Target, mRNA interferase RelE/StbE: MTSNYRVIIEKKAEKFIKKQDVIRKKQIMKVIEQLQVDPYRVGNVKPVKGSDFETYRYRLGDFRLIYRIHNDELLILVLDIGPRGSIYK

Starting antibody Fv, numbered sequentially along each chain: VH: EVQLQQSGAELVKPGASVKLSCTASGFTFPGYDIHWVKQRPEQGLEWIGRINMYTGRTKYDPKFQGKATITADTSSNAAYLQLSSLTSEDTAVYFCARRPGGMAYWGQGTLVTVSS VL: DIVLTQSPASLAVSLGQRATISCRASESVTGKYFGTLHWYQQKPGQPPKLLIYRVSNLASGIPTRFSGSGSRTDFTLTINPVEADDVATYYCQQTLGGRSAFGGGTKLEIK

Predicted structure:
């Protein structure tokens, strides 16, 4: 599987991931790997309203992962992750 | 390998419109952006705008608002630049370009000549 | 919007010497996650060719005699040593916020 995008995980998201058990960490990392291959062919995704950038919300069970695509940099920014309702942006 | 092939030269009259094409090949995902850049004879580069090939979302330099319209057709993997109400100031070579990092991939350019 | 001012507009340098080209932005172009300032070389009748991306990264196939540096508003392209093949016009470009602007260009000649 060829990764087309590099990823940067914001500290807030990184801290949340570190607190998760092994199964949840694997699930999160698998989503990130899928985004790195082709973020436009990943299911369970909705655009975030009101954003000037390509910002999306991925549904992972009761968690939400917020990320941004910078196509001119081939970069995925993972901005936030947490239980739904706790993710403001 | 990523390649950008542009449509051929245009000779047009003032007041007319023209639509230029840029067809991309050698990549497998539709989410990339295509940029358009203008270069008047013996002058510098001017960024016109860009389009996300997947979403159709555009951004323009304010200088080209109302002059340029960028569209895309994902089925043909092509982006288009339409220029309206042509004047002699629009005589230029128009490039399409794609990144990463900076603009690493450029089309060959399309000359538009607006003759009075 | 951000204006890029290149200096000098033209530059004549002896073979083997150093050429220094400046690009100044009207406001900071430092991105939170990545540099947003890039350099291009263009020869007559050709599209521009990427030299340096994100301030200081050498593009594929570009000789190490090209280098970029700078931060915030002040950026420099250095060619050292200058060779005959370097006769061209050089442009800086900023890409902060998904928009873009180019500098006015600097013509390099061999004296």
């Amino acid at each position: 599987m060829t990764s087309n995008y590099r990823v940067i995980i914001e500290k807030k998201a990184e801290k949340f991931i570190k607190k998760q058990d092994v199964i949840r960490k694997k699930q999160i990392m698998k989503v990130i790997e899928q985004l790195q291959v082709d973020p436009y062919r990943v299911g369970n995704v909705k655009p975030v309203k009101g954003s000037d950038f390509e910002t999306y919300r991925y549904r992972l069970g009761d968690f939400r992962l917020i990320y941004r695509i910078h196509n001119d940099e081939l970069l995925i920014l993972v901005l936030d992750i947490g239980p739904r309702g706790s993710i403001y942006k | 390998e990523v390649q950008l092939q542009q449509s051929g030269a245009e000779l047009v009259k003032p007041g007319a419109s023209v639509k230029l094409s840029c067809t991309a090949s050698g990549f497998t995902f539709p989410g990339y952006d295509i940029h358009w850049v203008k270069q008047r004879p013996e002058q510098g580069l001017e960024w016109i705008g860009r389009i996300n090939m997947y979403t159709g979302r555009t951004k323009y330099d304010p200088k080209f608002q109302g002059k340029a319209t960028i569209t895309a057709d994902t089925s043909s993997n092509a982006a288009y630049l339409q220029l309206s109400s042509l004047t002699s100031e629009d005589t230029a070579v128009y490039f399409c370009a794609r990144r990463p990092g900076g603009m690493a991939y450029w089309g060959q350019g399309t000359l538009v000549t607006v003759s009075s | 919007d951000i204006v890029l001012t290149q200096s000098p507009a033209s530059l004549a340098v002896s073979l083997g010497q150093r050429a220094t080209i400046s690009c100044r932005a009207s406001e900071s172009v430092t991105g939170k996650y990545f540099g947003t300032l890039h350099w291009y070389q263009q020869k007559p009748g050709q599209p521009p060719k990427l030299l340096i991306y994100r301030v200081s990264n050498l593009a594929s196939g570009i000789p190490t005699r090209f280098s970029g540096s700078g931060s915030r508003t002040d950026f420099t392209l250095t060619i050292n040593p200058v060779e005959a093949d370097d006769v061209a016009t050089y442009y800086c470009q900023q890409t902060l916020g998904g928009r873009s602007a180019f500098g006015g260009g600097t013509k390099l000649e061999i004296k």

All structures and binding effects here are computed, not measured.

## Step 1: VH Asn52

Problem: What does VH Asn52 to Ser do to predicted binding?

Solution: It impairs it. Asn52 hydrogen-bonds to target Tyr40 and Glu54, whereas serine, probably too short to reach them, makes no lasting contact, and the binder sits differently.

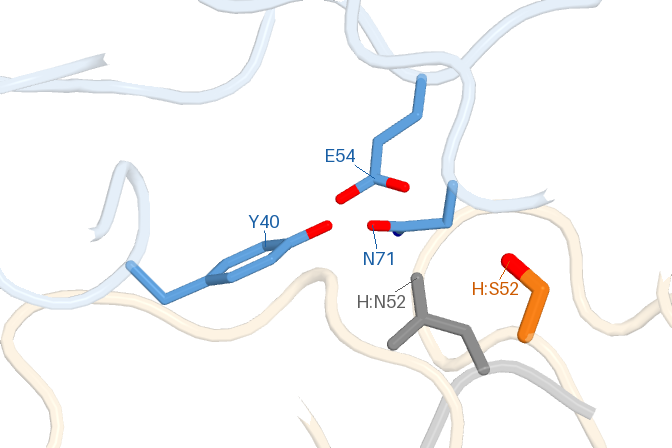
VH Asn52 to Ser, with the old side chain gray, the new one orange, and target Tyr40, Glu54 and Asn71 blue. Each close-up shows one of several predicted models, with close polar atoms joined by dashes; the text follows the consensus of the predictions, so the two can differ.

## Step 2: VH Pro100

Problem: Is binding enhanced by VH Pro100 to Val?

Solution: Yes, predicted binding is enhanced, and valine joins the parent sequence. Both residues rest against target Leu74, but VH Asp33 gains a hydrogen bond to target Asn71. Removing proline's ring may let the loop settle more favorably.

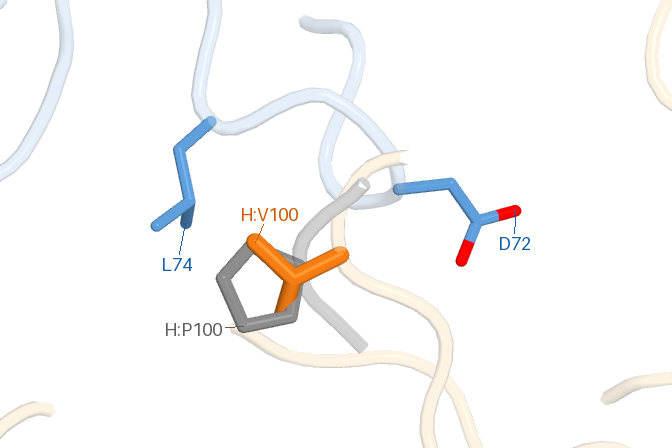
VH Pro100 to Val, with target Asp72 and Leu74.

## Step 3: VL Phe34

Problem: With VL Phe34 to Val, does the binder become less sticky?

Solution: Yes, it is predicted to be less sticky. Phenylalanine lies against target Glu73 and Leu75, while valine meets His70 and Glu73. The smaller side chain apparently gives up useful hydrophobic contact with Leu75.

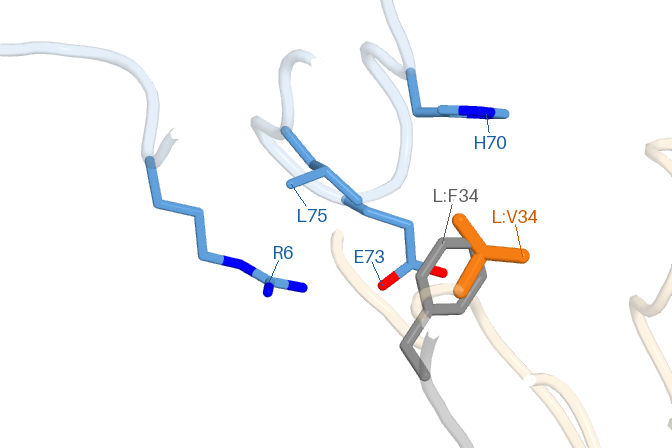
VL Phe34 to Val, with target Arg6, His70, Glu73 and Leu75.

## Step 4: VH Phe29

Problem: What consequence does VH Phe29 to His have for binding?

Solution: Essentially none is predicted, so phenylalanine stays. Either ring contacts target Asn4 and Leu74. VH Pro30 gains contact with target Asn4 and Tyr5, without evident benefit.

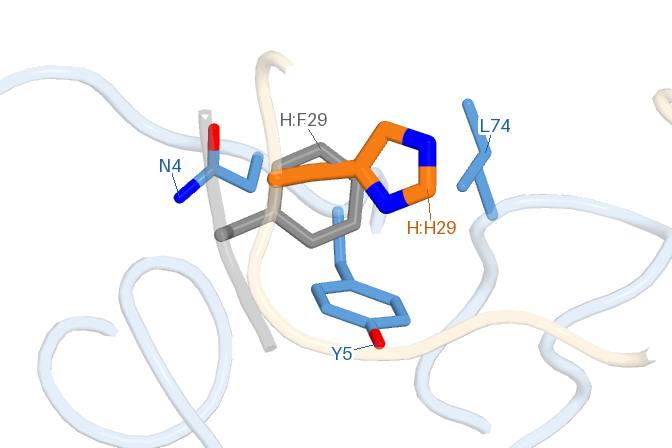
VH Phe29 to His, with target Asn4, Tyr5 and Leu74.

## Step 5: VH Phe29 and Gly101

Problem: Are VH Phe29 to Gln and VH Gly101 to Leu tolerated together without loss of affinity?

Solution: Yes, predicted affinity even improves, and both enter the parent sequence. Gln29 trades packing against target Asn4 and Leu74 for a hydrogen bond to Tyr5. Leu101 keeps glycine's backbone hydrogen bond to target Asp72 and adds packing against Glu73 and Leu74. Nearby, VH Thr55 replaces VH Asn52 in hydrogen-bonding to target Glu54. Neither substitution can be credited alone.

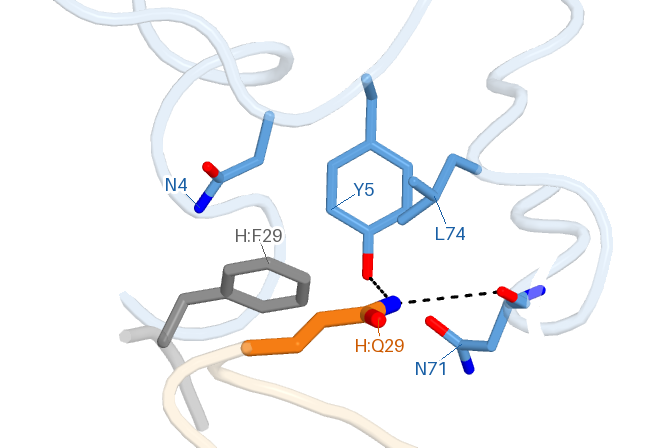
VH Phe29 to Gln, with target Asn4, Tyr5, Asn71 and Leu74.

## Step 6: VL Gly97

Problem: How does VL Gly97 to Asn affect binding?

Solution: It has no appreciable predicted effect and is not kept. Glycine only grazes target Phe53. Asparagine packs against that ring, but the contact seems to add little.

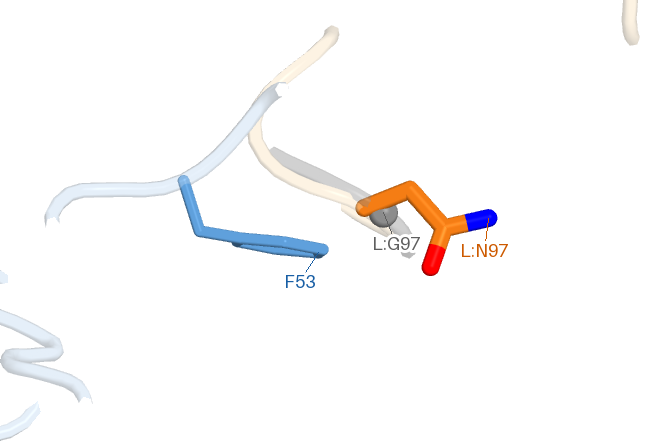
VL Gly97 to Asn, with target Phe53.

## Step 7: VH Arg99

Problem: Does VH Arg99 to Lys enhance binding?

Solution: No, predicted binding is greatly diminished. Arginine forms a salt bridge with target Glu73, whereas lysine pairs with Asp72. VH Leu101 also loses contact with target Leu74, and VL Phe34 with target His70. Positive charge alone seems insufficient: arginine's reach and broad guanidinium group may keep this region aligned.

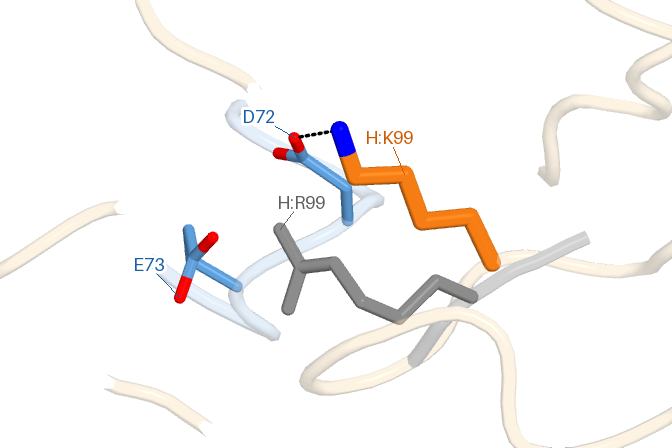
VH Arg99 to Lys, with target Asp72 and Glu73.

## Step 8: VL Phe34

Problem: Does VL Phe34 to Tyr make the binder less sticky?

Solution: No, it is modelled as stickier, and tyrosine joins the parent sequence. The ring retains contact with target His70, Glu73 and Leu75, and a new hydrogen bond to His70 plausibly explains the gain. Elsewhere, VH Asn52 regains its bond to target Glu54, and VH Tyr54 meets target Arg41.

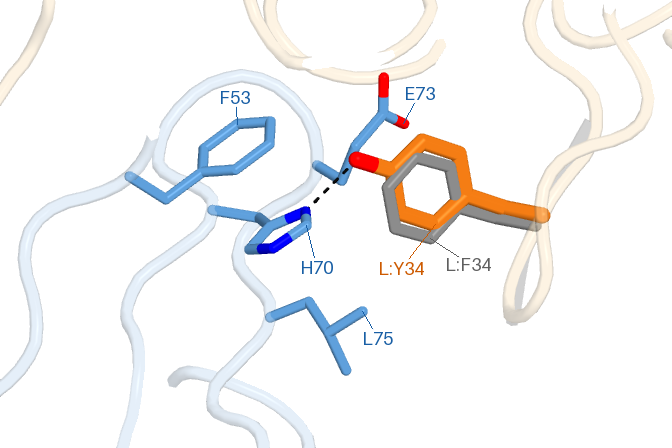
VL Phe34 to Tyr, with target Phe53, His70, Glu73 and Leu75.

## Step 9: VH Arg99 and VL Lys32

Problem: What happens to binding when VH Arg99 to Ser accompanies VL Lys32 to Gln?

Solution: Predicted binding becomes much weaker. Both salt bridges disappear, Arg99's with target Glu73 and Lys32's with target Glu10, and the neutral replacements make little contact. Target Asp72 gains a salt bridge with VH Arg50 but loses its hydrogen bond to VH His35. Lost charge pairing is the likely cause, though each substitution's share is unknown.

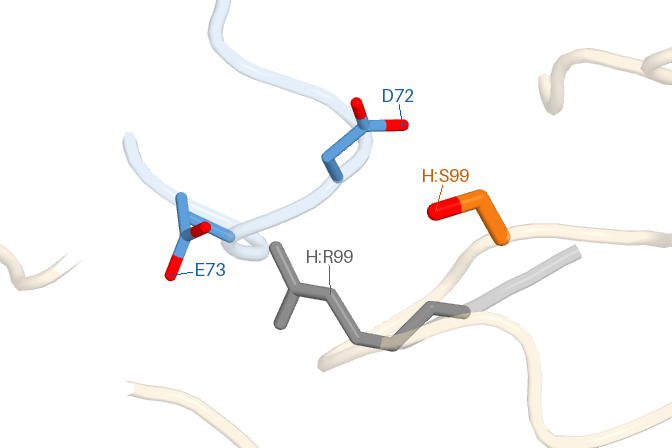
VH Arg99 to Ser, with target Asp72 and Glu73.

## Step 10: VH Gly31

Problem: Is VH Gly31 to Ala tolerated without loss of affinity?

Solution: No, computed affinity falls. Glycine's backbone hydrogen bond to target Tyr5 gives way to packing against Tyr40, and VH Tyr54 loses contact with target Arg41. Even a methyl group may disturb this loop's fit.

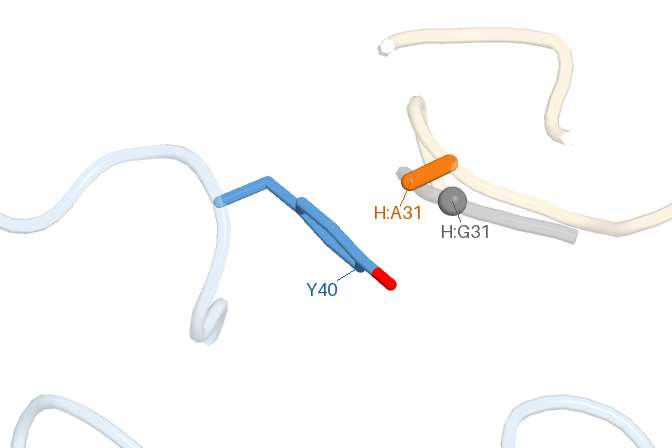
VH Gly31 to Ala, with target Tyr40.

## Step 11: VL Gly97

Problem: With VL Tyr34 now present, what does VL Gly97 to Asn do to binding?

Solution: Virtually no effect is predicted, and glycine stays. Both residues merely brush target Asp52 and Phe53.

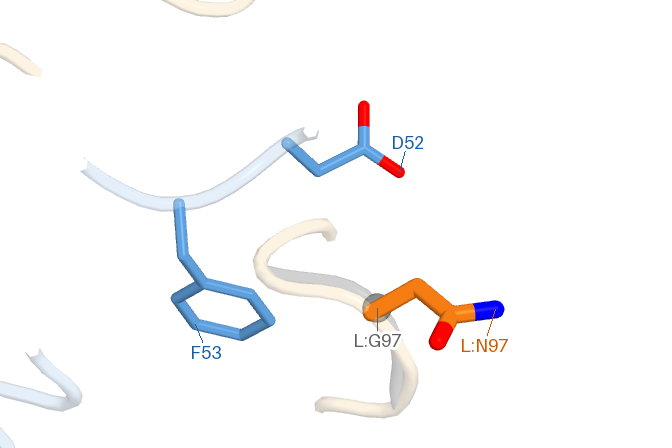
VL Gly97 to Asn, with target Asp52 and Phe53.

## Step 12: VH Asp33

Problem: Is binding enhanced by VH Asp33 to Asn?

Solution: No, predicted binding is essentially unaltered, so aspartate stays. Asparagine removes a negative charge close to target Asp72 and hydrogen-bonds to it instead. That looks favorable, and the contacts do not explain the lack of gain.

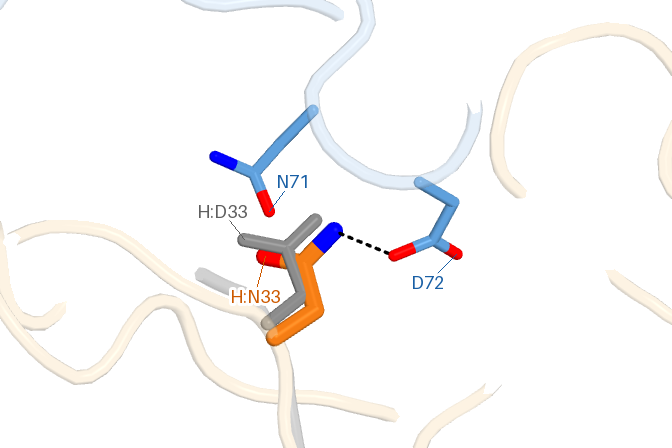
VH Asp33 to Asn, with target Asn71 and Asp72.

## Step 13: VL Tyr34

Problem: With VL Tyr34 to Arg, does the binder become less sticky?

Solution: Yes, far less sticky in the prediction. Tyrosine hydrogen-bonds to target His70 and covers His70, Glu73 and Leu75. The arginine variant cannot be placed reliably, so its contacts are unknown, but a flexible, charged chain presumably replaces the ring poorly.

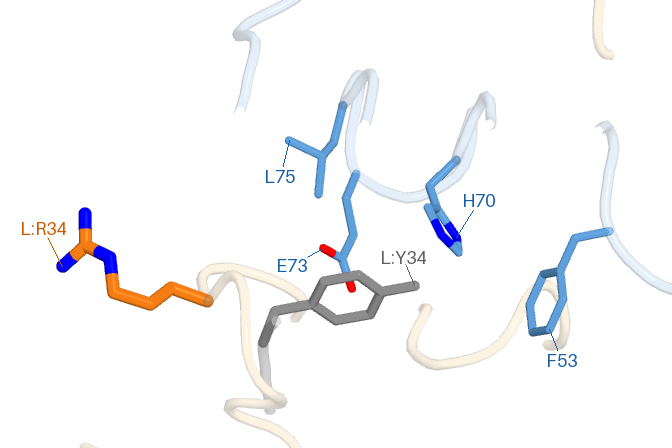
VL Tyr34 to Arg, with target Phe53, His70, Glu73 and Leu75.

## Step 14: VH Gly31

Problem: What consequence does VH Gly31 to Arg have for binding?

Solution: Binding is predicted to become much weaker. Arginine gains a salt bridge with target Glu54 and contact with Tyr40, but the backbone hydrogen bond moves from target Tyr5 to Asn71. The binder shifts, losing hydrogen bonds from VH His35 to target Asp72 and VH Arg50 to target Asp52. Accommodating the bulk probably costs more than the new contacts repay.

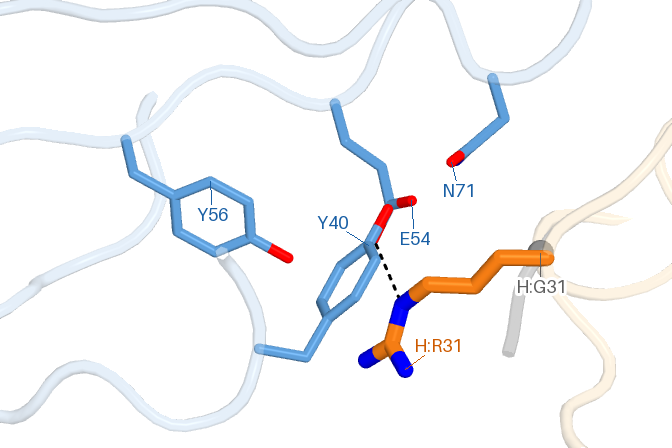
VH Gly31 to Arg, with the old binder overlaid on the new pose beside target Tyr40, Glu54, Tyr56 and Asn71.

## Step 15: VL Gly97

Problem: Is VL Gly97 to Ala tolerated without loss of affinity?

Solution: Yes, predicted affinity is about unchanged, though alanine is not kept. Like glycine, it only skims target Asp52 and Phe53, suggesting a peripheral position.

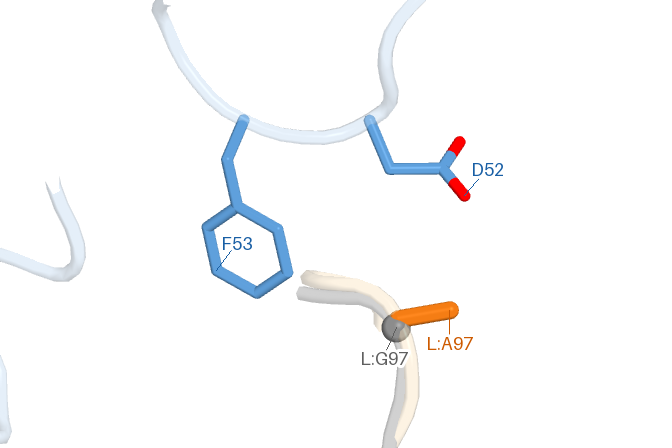
VL Gly97 to Ala, with target Asp52 and Phe53.

## What the predictions favor

The best design combines VH Phe29 to Gln, Pro100 to Val and Gly101 to Leu with VL Phe34 to Tyr. It has a confidently modelled interface and is predicted to bind far better than the start.

Final sequence: VH: EVQLQQSGAELVKPGASVKLSCTASGFTQPGYDIHWVKQRPEQGLEWIGRINMYTGRTKYDPKFQGKATITADTSSNAAYLQLSSLTSEDTAVYFCARRVLGMAYWGQGTLVTVSS VL: DIVLTQSPASLAVSLGQRATISCRASESVTGKYYGTLHWYQQKPGQPPKLLIYRVSNLASGIPTRFSGSGSRTDFTLTINPVEADDVATYYCQQTLGGRSAFGGGTKLEIK

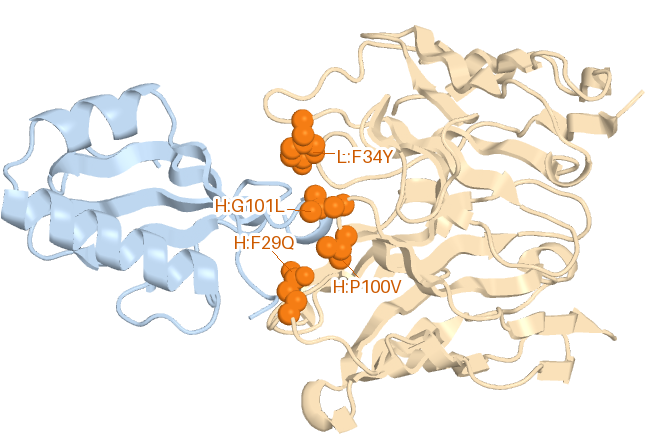
The final complex, target pale blue and binder pale orange, with side chains changed from the start as orange spheres.

The predictions favor a close fit around target His70 to Leu75: arginine at VH 99 to pair with Glu73, hydrophobic VH Val100 and Leu101 against Leu74, and an aromatic ring at VL 34, preferably tyrosine bonding to His70. VH Leu101 is supported only together with VH Gln29.

Around this core, they favor VH Gly31 for its backbone bond to target Tyr5, VH Asn52 for target Tyr40 and Glu54, and possibly VL Lys32 opposite target Glu10. The substitutions tried at VH 33 and VL 97 matter little. The predictions argue against adding bulk at VH 31, shortening VH 52, losing the ring at VL 34, or replacing VH Arg99, even with lysine.